Substitutions in a minibinder against a MORN repeat protein

The target is a MORN repeat protein from Chitinophagaceae, possibly a single domain of it: MKIKHAYAKLLFRLFIILAIPFAGHAQKTKTANQPVYGKYGCTASRFSGGQIEYTPKGSFVIKANGTYTYYGFKEPSNGKFTVDKDGNLLFTGGYFNGGKAEKIDRPNKFFLTAPGISEHRWTCGLVN

The starting binder is: QNFGGYEIDEDEIEVARELEELYRELKAANPDLAERFEAEADNGSKDVDEYQEIIAKYRRKLRQ

In silico complex, binder last:
């Protein structure tokens, strides 16, 4: 991959951005520090007996409308979330009620804590 | 679908191998230190940087 197409894409994006800002003023407040919406797989790591073990803990899906669904039980668990200014997810309702997915210094990964999570926290990352 | 989990990357695989290797070295040299290492490393899920800090700490202790 080389730089030859970067200037053309930049100029095209500048024109589109300039043309849209007036119409999209209300959306600026929602786009700051948004997560990638989609499915996140959760894992708990343990180090016991001189071996590291990774245990899958299900997955959750987040949508731009502020809803999430956790798939770690027979029946899905539904709730809502908000995104704070640092990109963390604050959950209400469902299995993660009162919990938080804290953004970490790796793309599309969170440390997830919630009252129902006994392993202290899970590591959750975007999956395809 | 319910298996979950994200795909473990190369850094996570590497640090896992280092944790296991260090534990074996500690257990051979100083079993009390190995126990403390295990307790600190097994305090909740950790990212690569957190595991690397623990590894560096106990490698220093092993050299003393």
């Amino acid at each position: 991959m080389k730089i030859k197409h970067a200037y053309a894409k930049l100029l095209f994006r500048l024109f589109i951005i300039l043309a849209i800002p007036f119409a999209g003023h209300a959306q600026k407040t929602k786009t700051a520090n948004q997560p990638v919406y989609g499915k996140y797989g959760c894992t708990a790591s343990r180090f016991s007996g001189g071996q590291i073990e990774y245990t899958p803990k299900g997955s959750f899906v987040i949508k731009a409308n502020g809803t999430y669904t956790y798939y770690g039980f027979k029946e899905p668990s539904n709730g809502k979330f908000t995104v704070d200014k640092d990109g963390n997810l604050l959950f209400t309702g469902g299995y993660f009620n009162g919990g938080k997915a804290e953004k970490i210094d790796r793309p599309n990964k969170f440390f997830l804590t919630a009252p129902g999570i006994s392993e202290h926290r899970w590591t959750c990352g975007l999956v395809n | 679908q319910n298996f979950g989990g994200y795909e473990i990357d190369e850094d996570e695989i590497e640090v896992a191998r280092e944790l296991e290797e260090l534990y074996r070295e500690l257990k051979a040299a100083n079993p009390d230190l190995a126990e403390r290492f295990e307790a600190e490393a097994d305090n909740g899920s950790k990212d690569v940087d957190e595991y690397q800090e623990i590894i560096a700490k106990y490698r220093r202790k092993l050299r003393q």

All structures here are computed rather than measured, as is every judgment that a change strengthens, weakens or preserves binding.

Design 1. The binder receives E20R, A34N and E35A. Its E20, in helix 1, lies against target Q51 and hydrogen-bonds to the backbone of target I52, while A34 and E35, in helix 2, make no lasting contact. The predicted consequence is that binding holds. R20 only grazes target G50, and the other two still do not engage, so E20's particular contacts seem dispensable. The starting binder remains the running best.

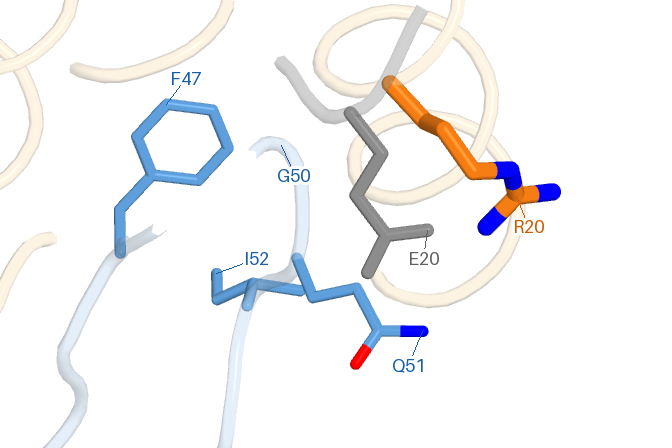
E20R near target G50, Q51 and I52, with the old side chain gray, the new one orange and target residues blue, as in all the close-ups. Each close-up shows one of several predicted models, with close polar atoms joined by dashes; the text counts only contacts that most of the models share.

Design 2. D9I replaces a binder loop residue that forms a salt bridge with target K109, and E20P replaces the glutamate beside target Q51. Against the target, this variant is predicted to perform far worse than the running best. No reliable pose emerges. Isoleucine cannot pair with lysine, and proline tends to break a helix, so either could be responsible.

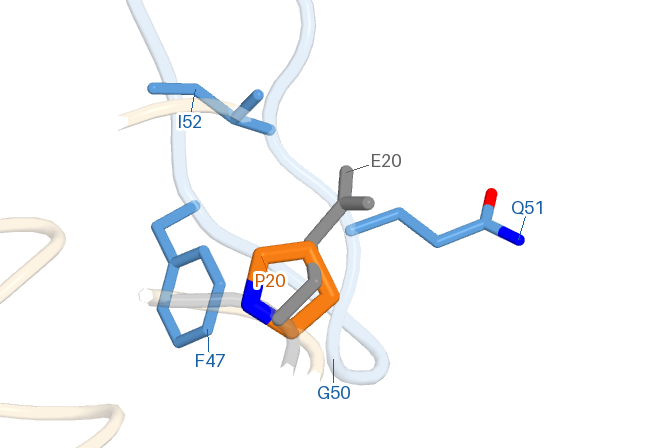
E20P near target Q51 and I52, with the variant laid onto the earlier pose.

Design 3. S45P acts alone, on a binder loop serine that hydrogen-bonds to the backbones of target S45 and R121 and rests against target R121 and W122. Think of it as a large upgrade to predicted binding. P45 keeps a backbone hydrogen bond to target R121 and nestles against target F111, R121 and T123. Elsewhere, binder Y6 gains a hydrogen bond to target T43. The ring probably suits this partly nonpolar patch while stiffening the loop. This becomes the running best.

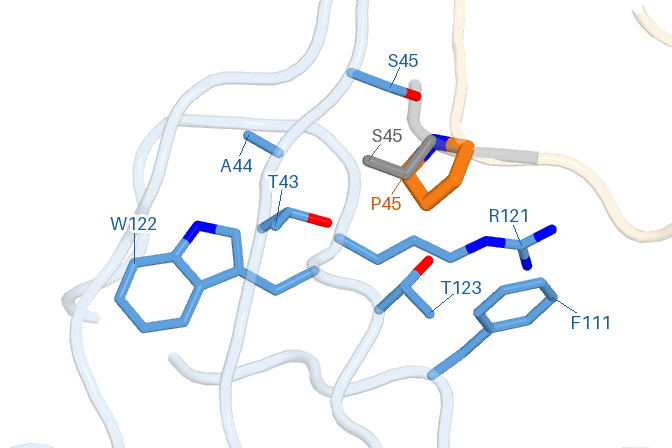
S45P among target F111, R121, W122 and T123.

Design 4. I8H changes a binder loop residue that just brushes target K109, and L19R changes a helix 1 leucine lying against target F47 and I52. In the model, this looks like a much worse binder than the running best. H8 reaches target Y54 and R19 keeps the leucine's partners, but binder Y6 and E7 lose hydrogen bonds to target T43 and K109, respectively. A charge beside two hydrophobic side chains may be costly, though the histidine could also contribute.

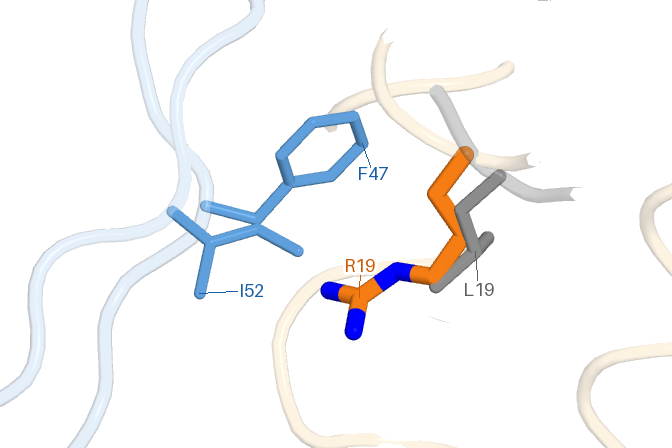
L19R beside target F47 and I52.

Design 5. E20Y, D42K and P45I come together. Binder E20 touches target Q51, P45 sits on the target F111 patch, and D42, in helix 2, pairs with target R46 and hydrogen-bonds to the backbone of target F47. Scoring suggests much poorer binding. The model cannot place the binder with confidence. Lysine would face a like charge at target R46, and isoleucine gives up proline's rigidity, but the effects cannot be separated.

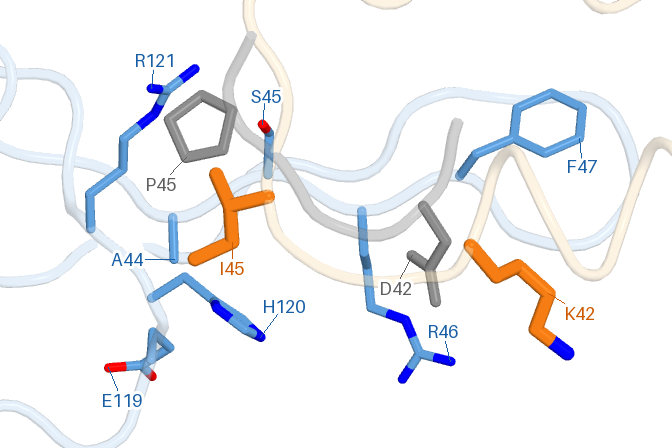
P45I and D42K near target R46, F47 and R121.

Design 6. The substitutions are L19K, E38W and E50D. Binder L19 covers target F47 and I52; E38, in helix 2, hydrogen-bonds to the backbones of target G49 and G50; and E50, in helix 3, pairs with target R121. In summary, the prediction is a large setback. There is no dependable pose. Plausible causes include another charge at position 19, the loss of E38's hydrogen bonds, and an aspartate too short for the salt bridge.

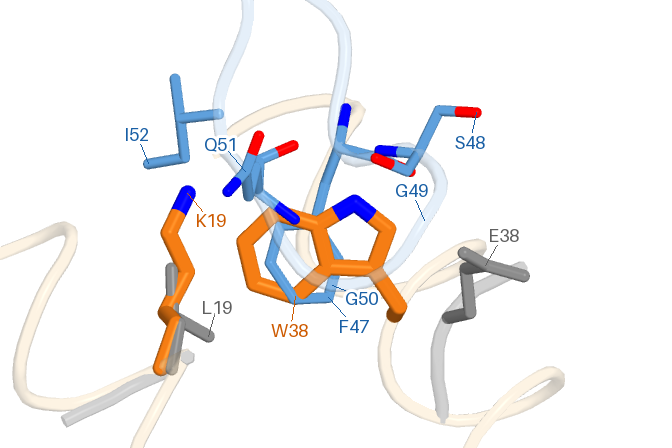
E38W and L19K near target F47, G49, G50 and I52, with the variant laid onto the earlier pose.

Design 7. A41M enlarges a helix 2 alanine touching target F47, and D47S alters a binder loop aspartate touching target F111. For this pair, predicted binding improves. Both residues keep their partners. Binder V48 and D49 gain backbone hydrogen bonds to target D105, and binder F3 meets target Y54, although L19 loses its contacts. Removing a negative charge may ease the approach to target D105, and methionine may cover target F47 better, but neither is tested alone. Both are carried into the new running best.

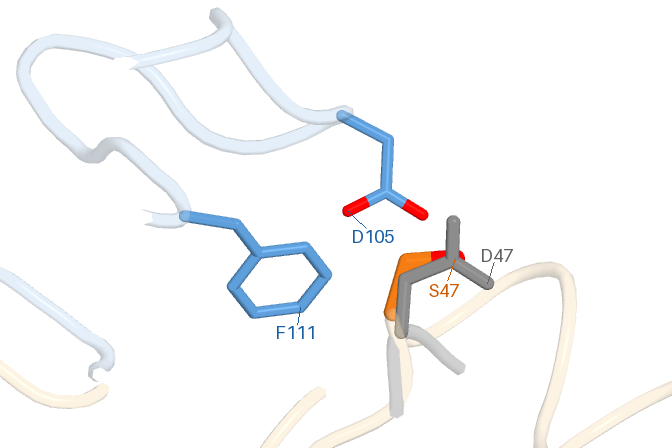
D47S near target D105 and F111.

Design 8. The binder takes E12M, K46R and V48A. Its E12, in helix 1, pairs with target K109 and touches R106; its loop residue K46 skims target F111 and R121; and its V48, in helix 3, contacts target D105 and R106. The variant is expected to perform far worse against the target than the running best. Its placement is uncertain. Losing an acid and some packing beside the target's basic residues is a reasonable explanation.

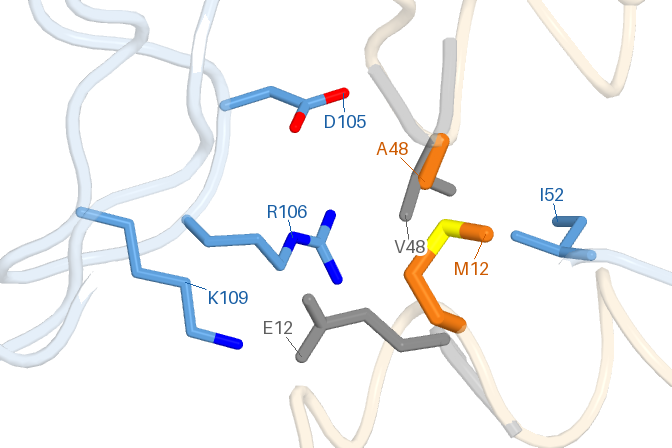
E12M and V48A near target D105, R106 and K109, with the variant laid onto the earlier pose.

Design 9. G4L adds a side chain to a binder loop glycine that lightly touches target G41, C42, T43 and V127, while I55L changes a helix 3 residue with no regular target partner. Think of these as a steep downgrade to modelled binding. L4 only grazes target G41 and L55 stays out of contact. Binder P45 leaves target F111, though other contacts form. The contacts do not clearly explain the drop.

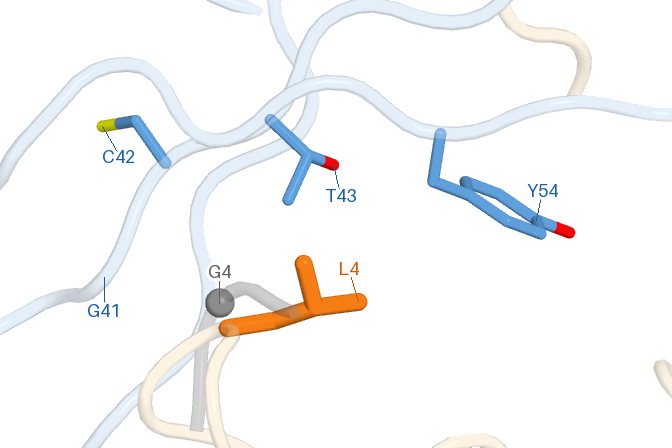
G4L near target G41, C42, T43 and Y54.

Design 10. Y6A, G44S and E50K are combined. Binder Y6 spreads from its loop over target G41, T43, K109, T123 and G125; loop residue G44 barely reaches target S45, H120 and R121; and E50 pairs with target R121. Computationally, this looks like a far weaker binder than the running best. No convincing pose is found. Alanine cannot fill the tyrosine's footprint, and lysine would repel target R121, so there are at least two likely causes.

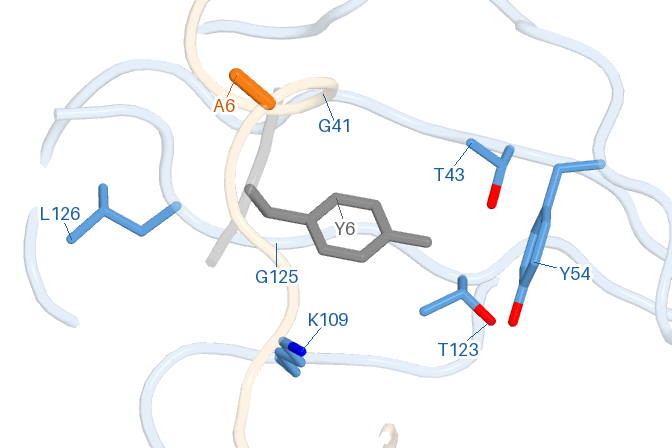
Y6A near target T43, K109, T123 and G125, with the variant laid onto the earlier pose.

Design 11. K46F and E50Y put aromatic rings in place of the binder lysine skimming target F111 and R121 and the binder glutamate paired with R121. Scoring suggests much weaker binding. The binder again lacks a trustworthy pose. Aspartate, lysine and tyrosine at position 50 now all accompany large predicted losses, which hints that glutamate's charge and reach both matter, although other substitutions are present each time.

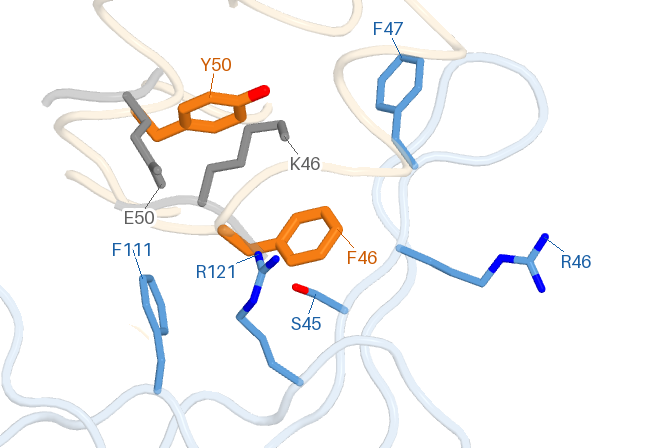
K46F and E50Y near target F47, F111 and R121.

Design 12. M41F changes the binder methionine on target F47, and P45Q changes the binder proline on target F111 and R121. The computed summary is a major setback. The model settles on no firm arrangement. Glutamine would loosen the loop, and a rigid phenylalanine may not fit where flexible methionine does.

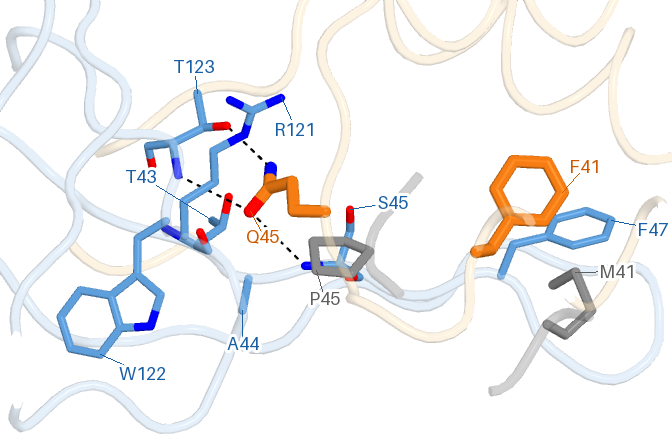
P45Q and M41F near target F47, R121 and T123.

Design 13. P45K and K46W replace neighbouring binder loop residues, the proline resting on target F111 and R121 and the lysine that only brushes them. Here predicted binding worsens sharply. K45 keeps its contacts with target R121 but loses F111, and W46 engages no more than lysine did. Binder Y6 and V48 each lose a hydrogen bond. Proline's shape probably matters beyond its backbone bond, though the tryptophan may share the blame.

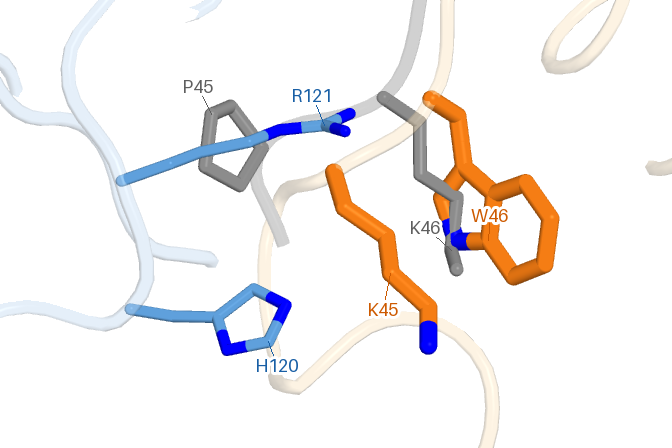
P45K and K46W near target H120 and R121, with the earlier binder laid onto the new pose.

Design 14. The substitutions are I8E, Y23W and D49A. Binder I8 grazes target K109; Y23, in helix 1, lies on target F47 and G50; and D49, in helix 3, makes a backbone hydrogen bond to target D105 while bringing two negative charges close. Against the target, the variant is predicted to outperform the running best. E8 hydrogen-bonds to target Y54, W23 extends its coverage to target G49, and A49 keeps the backbone bond without the repulsion. Any of these could help, and all three enter the new running best.

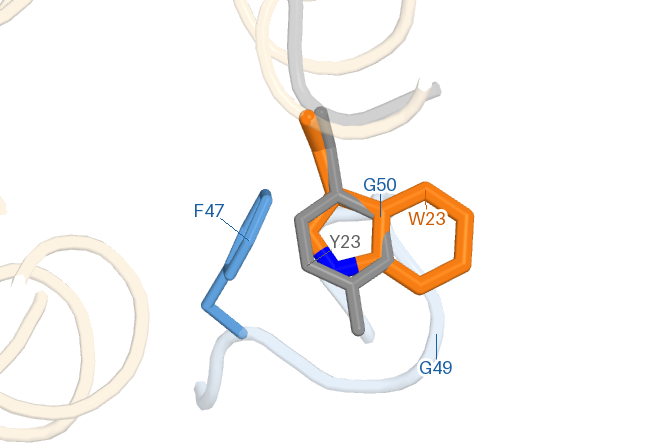
Y23W against target F47, G49 and G50.

Design 15. G4L returns, with M41A and K46L. Binder G4 lightly touches the target around C42, M41 lies on target F47, and K46 skims target F111 and R121. Think of this set as neutral for predicted binding. L4 meets target Y54 as binder F3 leaves it, and L46 remains peripheral. A41 still touches target F47, which binder L19 regains and W23 loses. Methionine therefore seems optional, and G4L alone may not explain design 9, though the backgrounds differ. The running best is unchanged.

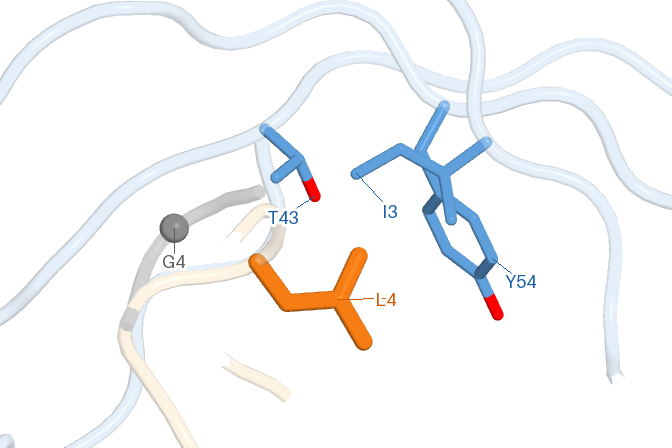
G4L near target T43 and Y54, with the earlier binder laid onto the new pose.

Design 16. Y6F, D9E and F37Y are all conservative substitutions. Binder Y6 covers its broad patch and hydrogen-bonds to target T43, D9 now pairs with target R106, and F37, in helix 2, touches target F47. By prediction, this looks like a much worse binder than the running best. F6 retains only packing against target T43, E9 loses the salt bridge, and Y37 keeps its partner. The binder's backbone bonds to target D105 also disappear. Y6's hydroxyl may anchor its ring, but that effect is not isolated.

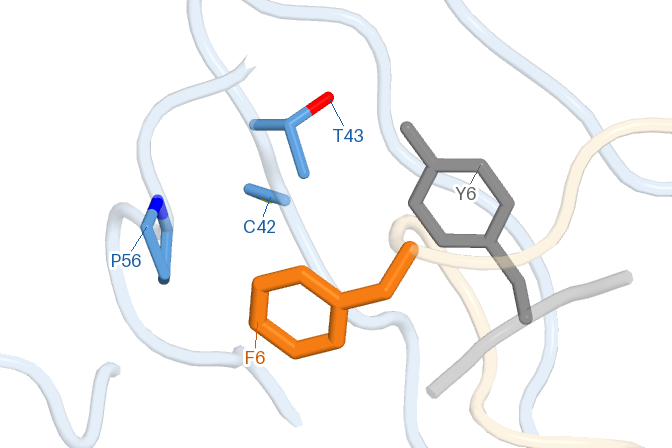
Y6F near target C42, T43 and P56.

Design 17. E20D, on its own, shortens the binder glutamate lying against target G50 and Q51. Scoring suggests far poorer binding. D20 barely reaches target G49, G50 and Q51. Since arginine also makes little contact here yet is tolerated in design 1, lost packing is probably not the whole reason. Aspartate, like proline, suits a helix less well than glutamate or arginine.

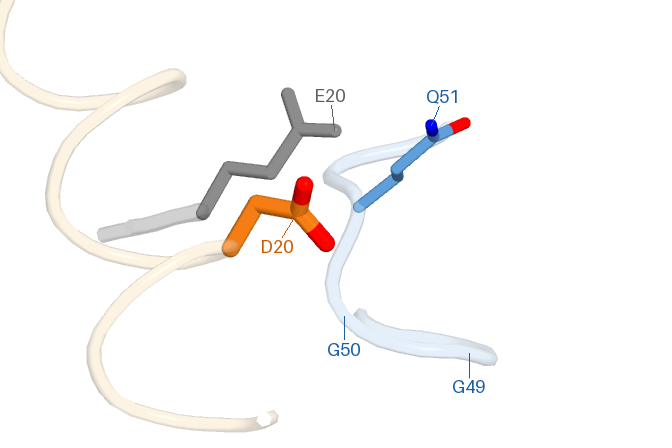
E20D near target G49, G50 and Q51.

The overall best is design 14, which carries I8E, Y23W, A41M, S45P, D47S and D49A. It has a confidently modelled interface and is predicted to bind far better than the starting binder: QNFGGYEEDEDEIEVARELEELWRELKAANPDLAERFEAEMDNGPKSVAEYQEIIAKYRRKLRQ

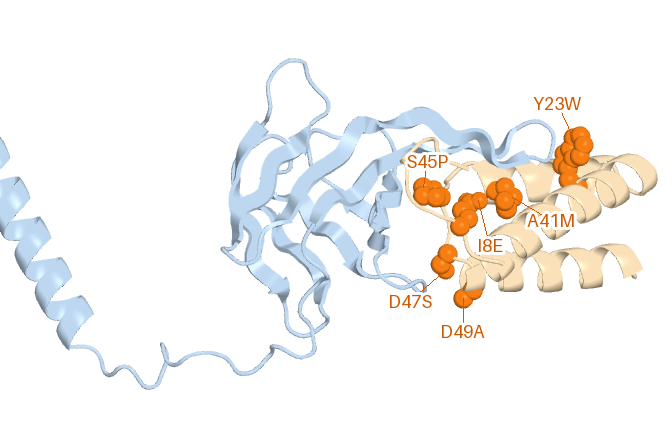
The final complex, with the target pale blue, the binder pale orange and side chains that differ from the start shown as orange spheres.

The predictions favor proline at binder position 45, against target F111 and R121, the only gain traced to a single substitution. They also favor tyrosine at binder position 6, spanning target T43, K109, T123 and G125. Target F47 appears to want hydrophobic cover, supplied by binder W23, F37 and M41, although alanine can serve at 41.

Charge seems best matched locally. The favored binder has acids at 9 and 11 for target R106, at 12 for K109 and at 50 for R121, plus a glutamate at 8 hydrogen-bonding to target Y54. Near target D105, it has uncharged residues at 47 to 49, with the backbone providing the hydrogen bonds.

The clearest thing to avoid is aspartate at binder position 20, where the predictions favor a long, helix-friendly side chain. With less certainty, because these substitutions come in groups, they also disfavor replacing binder Y6, P45 or E50, or putting a positive charge at position 19.